# Mutating an antibody Fv against a ribosome-associated protein

The target was a ribosome-associated protein from Betaproteobacteria: MSIVIEVRGDHIQLDQALKTTGLCHSGGFAHAEIEAGRVEVDGSVELRKRAKLRPGQRIAYGGETIELVAPKAS

The starting Fv, with its heavy chain (HC) and light chain (LC) each numbered sequentially, was: VH: QVQLVQSGAEVKKPGSSVKVSCKASGGSGKYDIASWVRQAPGQGLEYLGWIVINFGAYKYNEKFKGRVTITADKSTSTAYMELSSLRSEDTAVYYCARSFSDDYYYFEFEYWGQGTMVTVSS VL: DVVMTQSPLSLPVTLGQPASISCRSSQSLVGYDGDNLLYWFQQRPGQSPRRLIYKASNRASGVPDRFSGSGSGTDFTLKISRVEAEDVGVYYCMQSVRTPFTFGQGTKLEIK

All structures and binding outcomes here were computed rather than measured, so experiments might show otherwise.

## Step 1: HC Y105F

All told, the HC Y105F variant was predicted to bind the target far more strongly than the starting design, and it became the incumbent. This CDR-H3 tyrosine had packed against target T21 and G22 and hydrogen-bonded to the target backbone from T20 to G22. Phenylalanine, lacking the hydroxyl, gave up those bonds but packed against all three residues, while its backbone bonded to target H25. Nearby, the HC D103 backbone gained a bond to target K19. The nonpolar ring probably let the loop settle more closely against the end of the target helix.

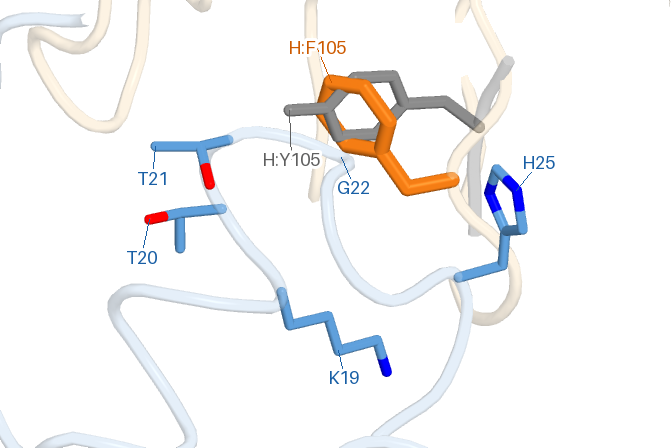
HC Y105F, with the old side chain in gray, the new one in orange, and target K19, T20, T21, G22 and H25 in blue. Dashes in these pictures mark polar contacts in a single prediction; the description keeps to bonds found in a majority of the models.

## Step 2: HC V52T, F105H and Y106L

With HC V52T, F105H and Y106L, the binder was predicted to grip the target far worse, and the incumbent stayed. HC V52 in CDR-H2 had grazed target T20, HC F105 had covered target T20 to G22, and HC Y106 had rested on target H25. The variant could not be placed reliably on the target. A more polar ring at HC 105 was a plausible cause, but the three effects could not be separated.

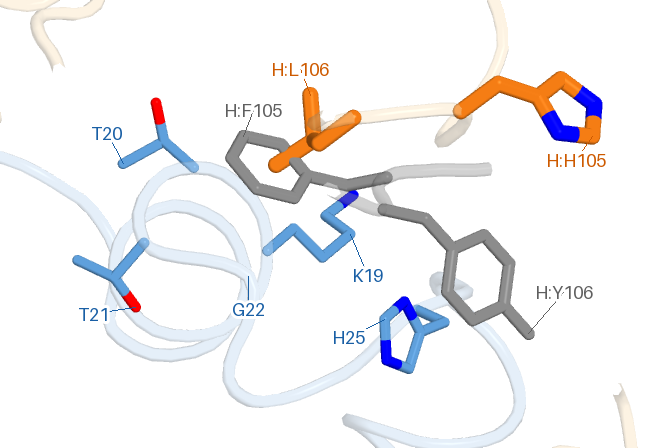
HC F105H and Y106L beside target K19 to G22 and H25.

## Step 3: HC F107G

HC F107G sharply worsened predicted affinity and was discarded. This CDR-H3 phenylalanine had only brushed target T21, and glycine made no lasting contact. The neighbors shifted, however: HC D103 lost its bond to target K19, and HC F105 its bond to the target H25 backbone. The ring may have braced the loop in a way that flexible glycine could not.

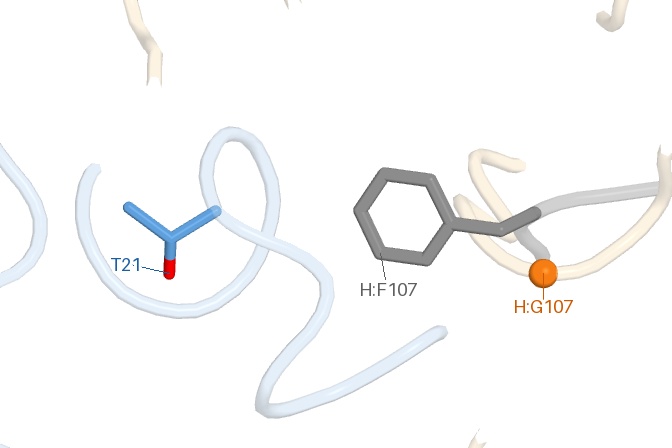
HC F107G beside target T21.

## Step 4: HC A57I

Relative to the incumbent, HC A57I strongly disfavored complex formation in the prediction and was dropped. This CDR-H2 alanine had lain in light contact with the target's strand (V4, I5) and helix (T20, T21). Isoleucine yielded no dependable model of the complex, perhaps because its branched side chain was too bulky for that space.

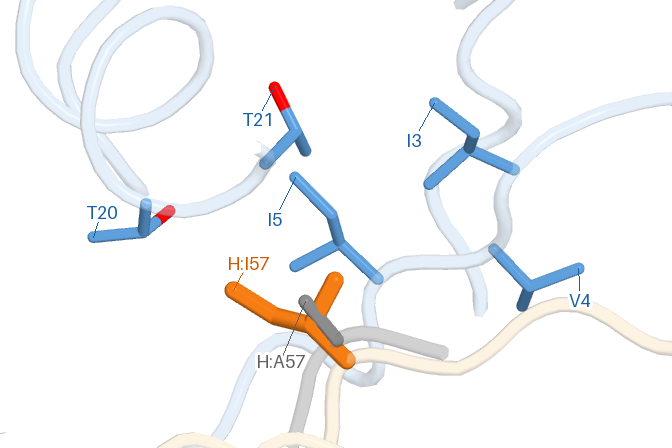
HC A57I among target I3, V4, I5, T20 and T21.

## Step 5: HC F105N

Carrying HC F105N, the binder was expected to bind far worse than the incumbent, which remained. Asparagine kept neither the packing on target T20 to G22 nor the backbone bonds to target H25. HC Y106 formed new hydrogen bonds to the target backbone at K19 and T20, evidently without making up the loss. Together with steps 1 and 2, this suggested that HC 105 needed a large nonpolar surface.

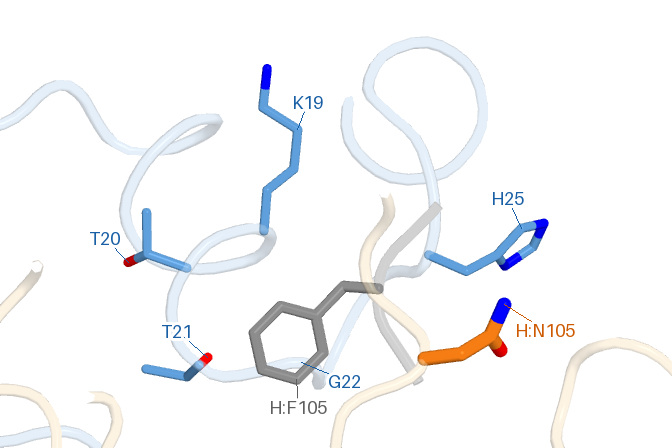
HC F105N beside target K19 to G22 and H25.

## Step 6: HC D103A

Had HC D103A gone ahead, it would have displaced a far better predicted binder, so the incumbent stayed. The aspartate's backbone had bonded to target K19, whereas alanine merely grazed target H25. HC Y31 also lost its packing on target K19 and T20. Since alanine has the same backbone atoms, the aspartate side chain probably helped by shaping CDR-H3 or by attracting the positive lysine.

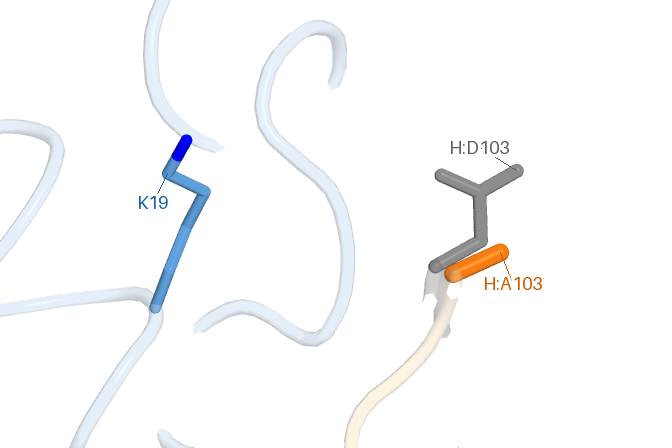
HC D103A beside target K19.

## Step 7: HC K59M

On balance, the HC K59M variant bound no differently in the prediction and was not adopted. Methionine preserved this CDR-H2 position's packing on target I3 but, being uncharged, lost the salt bridge to target E64. CDR-L3 may have compensated, since LC R98 formed its own salt bridge to that glutamate and LC T99 also engaged it.

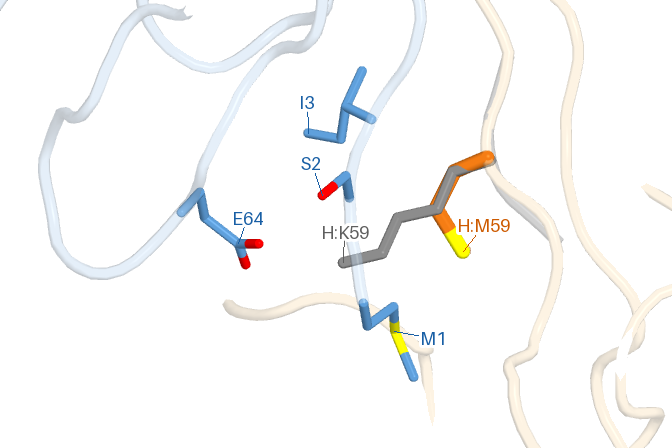
HC K59M beside target M1, S2, I3 and E64.

## Step 8: LC Y32S

With LC Y32S, the binder was predicted to grip the target better, and it became the incumbent. Serine at this CDR-L1 position still packed on target F29, as tyrosine had. Target H25 gained contact with LC D33 and lost it with HC Y104. The smaller side chain may have let CDR-L1 approach more closely.

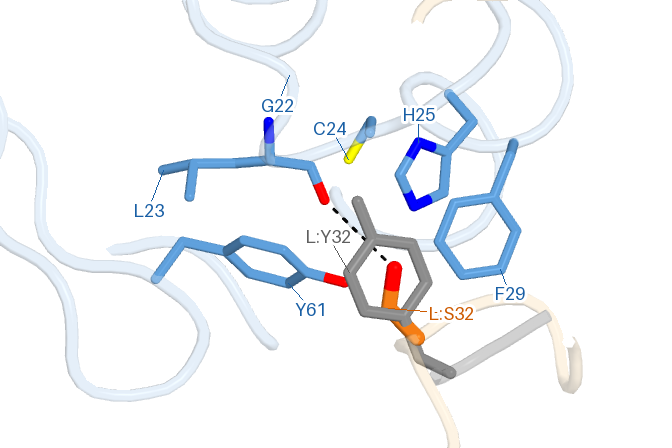
LC Y32S near target G22 to H25, F29 and Y61.

## Step 9: HC F55Y, HC D103S and LC D33T

The combination of HC F55Y, HC D103S and LC D33T greatly worsened computed affinity and was set aside. HC Y55 still packed on target T20, and LC T33 on target H25. HC S103, however, exchanged the backbone bond to target K19 for a glancing contact with target H25. The resemblance to step 6 pointed to the lost HC aspartate, although the other mutations could have contributed.

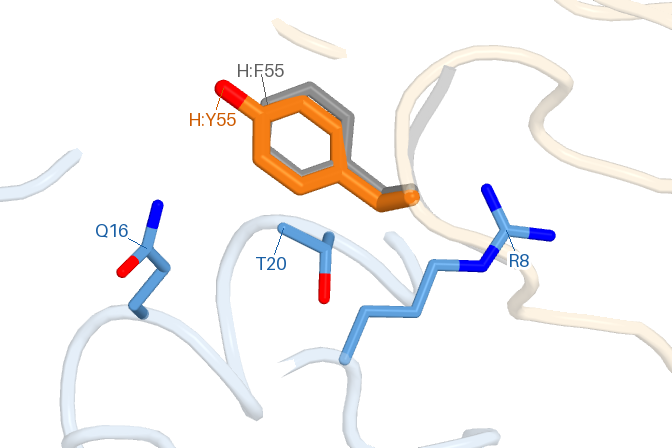
HC F55Y beside target R8, Q16 and T20.

## Step 10: HC G56N

Relative to the incumbent, HC G56N seemed to leave modelled complex formation unaffected, and it was not kept. Asparagine retained glycine's backbone-to-backbone bond with target E6 and added packing and a side-chain hydrogen bond to the same residue. Such polar contacts may gain little because they replace bonds to water.

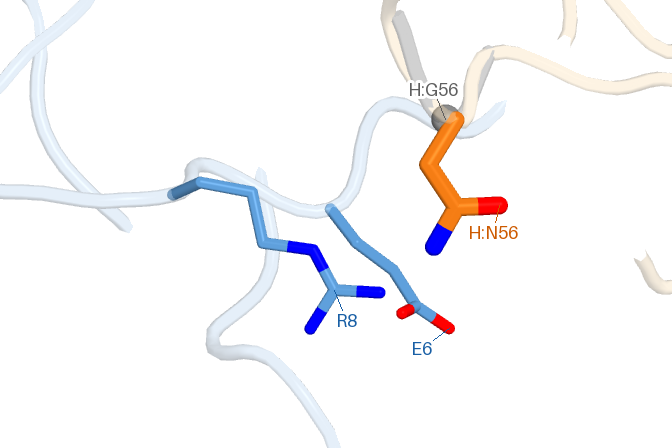
HC G56N beside target E6 and R8.

## Step 11: HC Y58M

Carrying HC Y58M, the binder was predicted to bind far worse, and the incumbent stood. This CDR-H2 tyrosine had paired its backbone with target V4 and packed across target M1, V4 and E6. No trustworthy arrangement emerged with methionine. A flexible side chain was probably a poor substitute for a flat ring lying along the target strand.

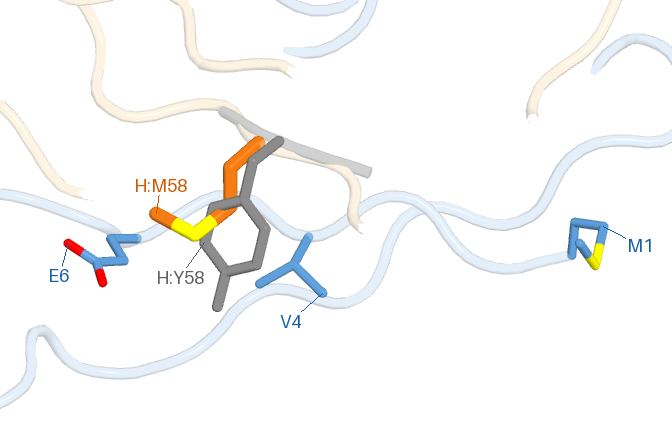
HC Y58M beside target M1, V4 and E6.

## Step 12: HC F55T

Adopting HC F55T would have given a far weaker predicted binder, so the incumbent was retained. The CDR-H2 phenylalanine had rested on T20 in the target helix, and with threonine the binding geometry became uncertain. The short side chain presumably could not cover the same surface.

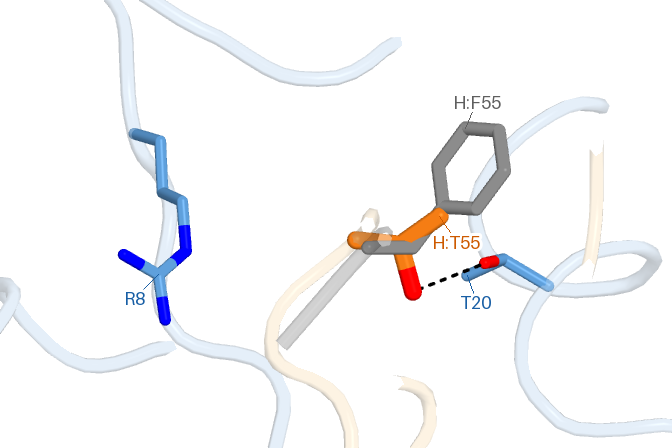
HC F55T beside target R8 and T20.

## Step 13: HC A57T

Overall, the HC A57T variant was computed to bind far more weakly and was rejected. Threonine turned alanine's light contacts into packing on target I5, T20 and T21, with a hydrogen bond to T20. Elsewhere, HC Y58 lost contact with target M1, and LC T99 lost a hydrogen bond to target E64. The added bulk may have pushed other parts of the interface out of place.

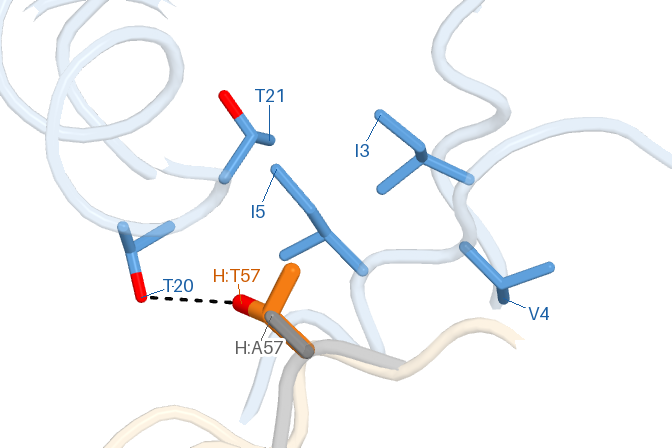
HC A57T among target I3, V4, I5, T20 and T21.

## Step 14: HC A57V

With HC A57V, the predicted grip was far worse, and the incumbent stayed. Valine packed on the same target residues as threonine and incurred the same losses, while HC Y60 also parted from target M1. Because valine is nonpolar but shaped like threonine, size and branching seemed a likelier explanation than polarity. That reading also fitted isoleucine in step 4.

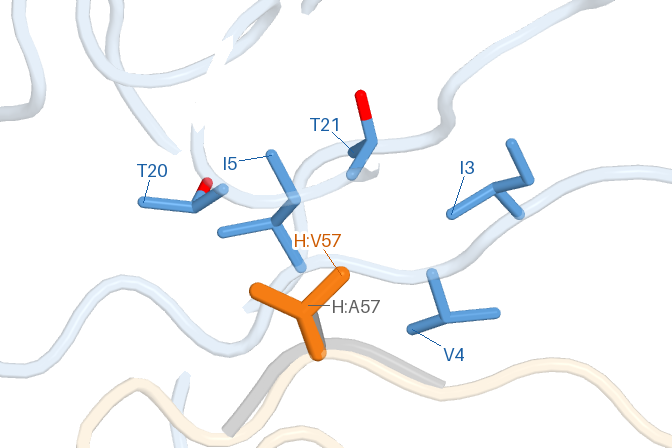
HC A57V among target I3, V4, I5, T20 and T21.

## Step 15: HC Y104D

HC Y104D improved predicted affinity and was carried forward. The CDR-H3 tyrosine had packed on target S26, whereas aspartate lay against target H25. LC T99 lost a hydrogen bond to target E64, so that loss alone was unlikely to explain steps 13 and 14. A small acidic side chain may have suited the region around target H25 and K19, although no new salt bridge appeared.

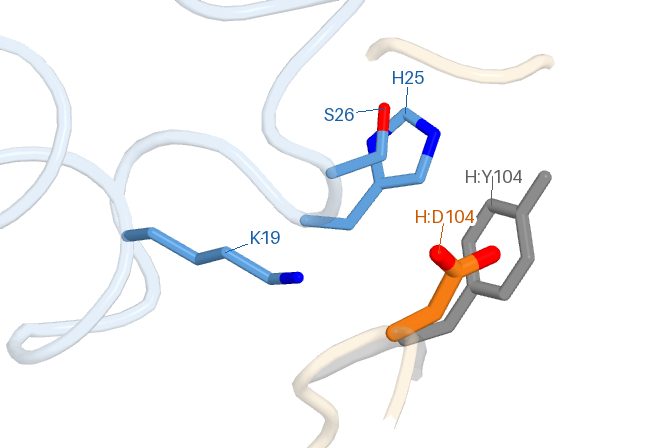
HC Y104D beside target K19, H25 and S26.

## Step 16: HC Y106G, LC P100Q and LC F101L

Relative to the incumbent, HC Y106G, LC P100Q and LC F101L together favored predicted complex formation, and all three were kept. Glycine gave up the tyrosine's packing on target H25, and neither CDR-L3 position held a steady target contact before or after. LC S32 gained a hydrogen bond to target H25, and LC R98 one to the target G63 backbone.

Against these gains, HC Y31 and W50 lost packing on the target helix, and HC K30 came near the like-charged target K19. The loops may have resettled in favor of the light chain, but no single mutation could be credited.

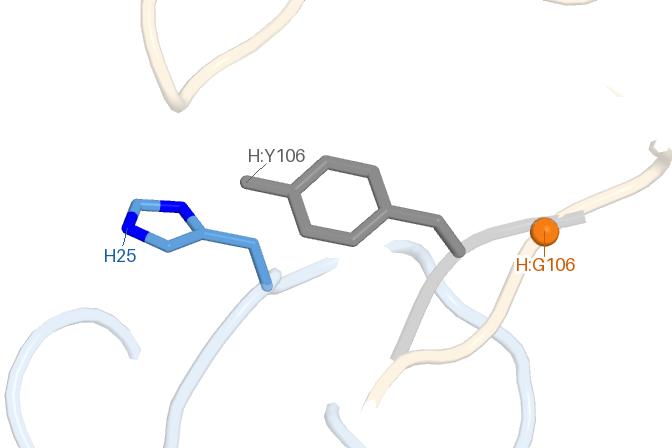
HC Y106G beside target H25.

## Step 17: HC Y31D

Carrying HC Y31D, the binder was expected to bind far worse than the incumbent, which was kept. This CDR-H1 tyrosine had by now only skimmed target K19 and T20, and aspartate found no stable contact despite the lysine's opposite charge. HC F105 lost its packing on target T20, and LC S32 its bond to target H25, suggesting that the ring had helped position the wider interface.

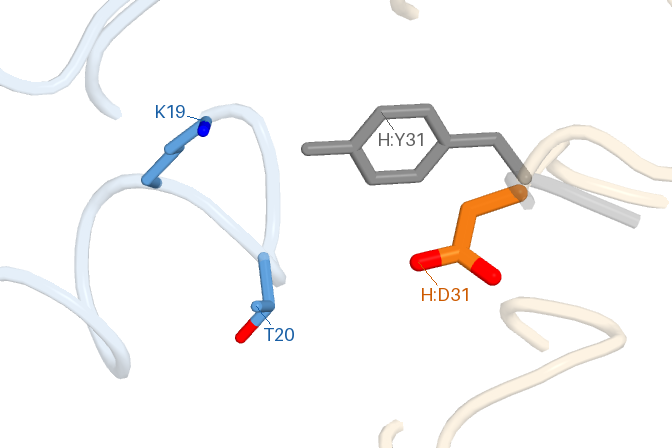
HC Y31D beside target K19 and T20.

## The final design and what the predictions favored

The best design carried HC Y104D, Y105F and Y106G with LC Y32S, P100Q and F101L. Its interface was modelled with confidence, and it was predicted to bind far better than the starting Fv.

Its sequence was: VH: QVQLVQSGAEVKKPGSSVKVSCKASGGSGKYDIASWVRQAPGQGLEYLGWIVINFGAYKYNEKFKGRVTITADKSTSTAYMELSSLRSEDTAVYYCARSFSDDDFGFEFEYWGQGTMVTVSS VL: DVVMTQSPLSLPVTLGQPASISCRSSQSLVGSDGDNLLYWFQQRPGQSPRRLIYKASNRASGVPDRFSGSGSGTDFTLKISRVEAEDVGVYYCMQSVRTQLTFGQGTKLEIK

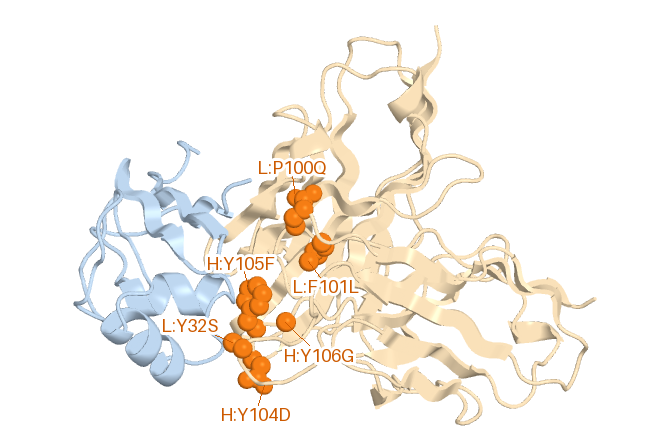
The final complex, with the target in pale blue, the binder in pale orange and the side chains that differ from the start as orange spheres.

The predictions favored nonpolar aromatic rings on the target helix, with HC F55 on T20 and HC F105 across T20 to G22. Along the target strand, they favored backbone pairing by HC G56 and Y58 with E6 and V4, a ring at HC 58, and a small alanine at HC 57. HC W50 and K59 covered target I3, while HC K59, LC R98 and LC T99 engaged target E64, although the lysine's charge was dispensable. Around target K19, H25 and F29, the preferred residues were aspartates at HC 103 and 104 and serine at LC 32.

The changes to avoid were polar groups at HC 105, branched side chains at HC 57, loss of HC D103, and removal of the rings at HC 31, 55, 58 or 107. The rings at HC 31 and 107 mattered to predicted binding even when they scarcely reached the target.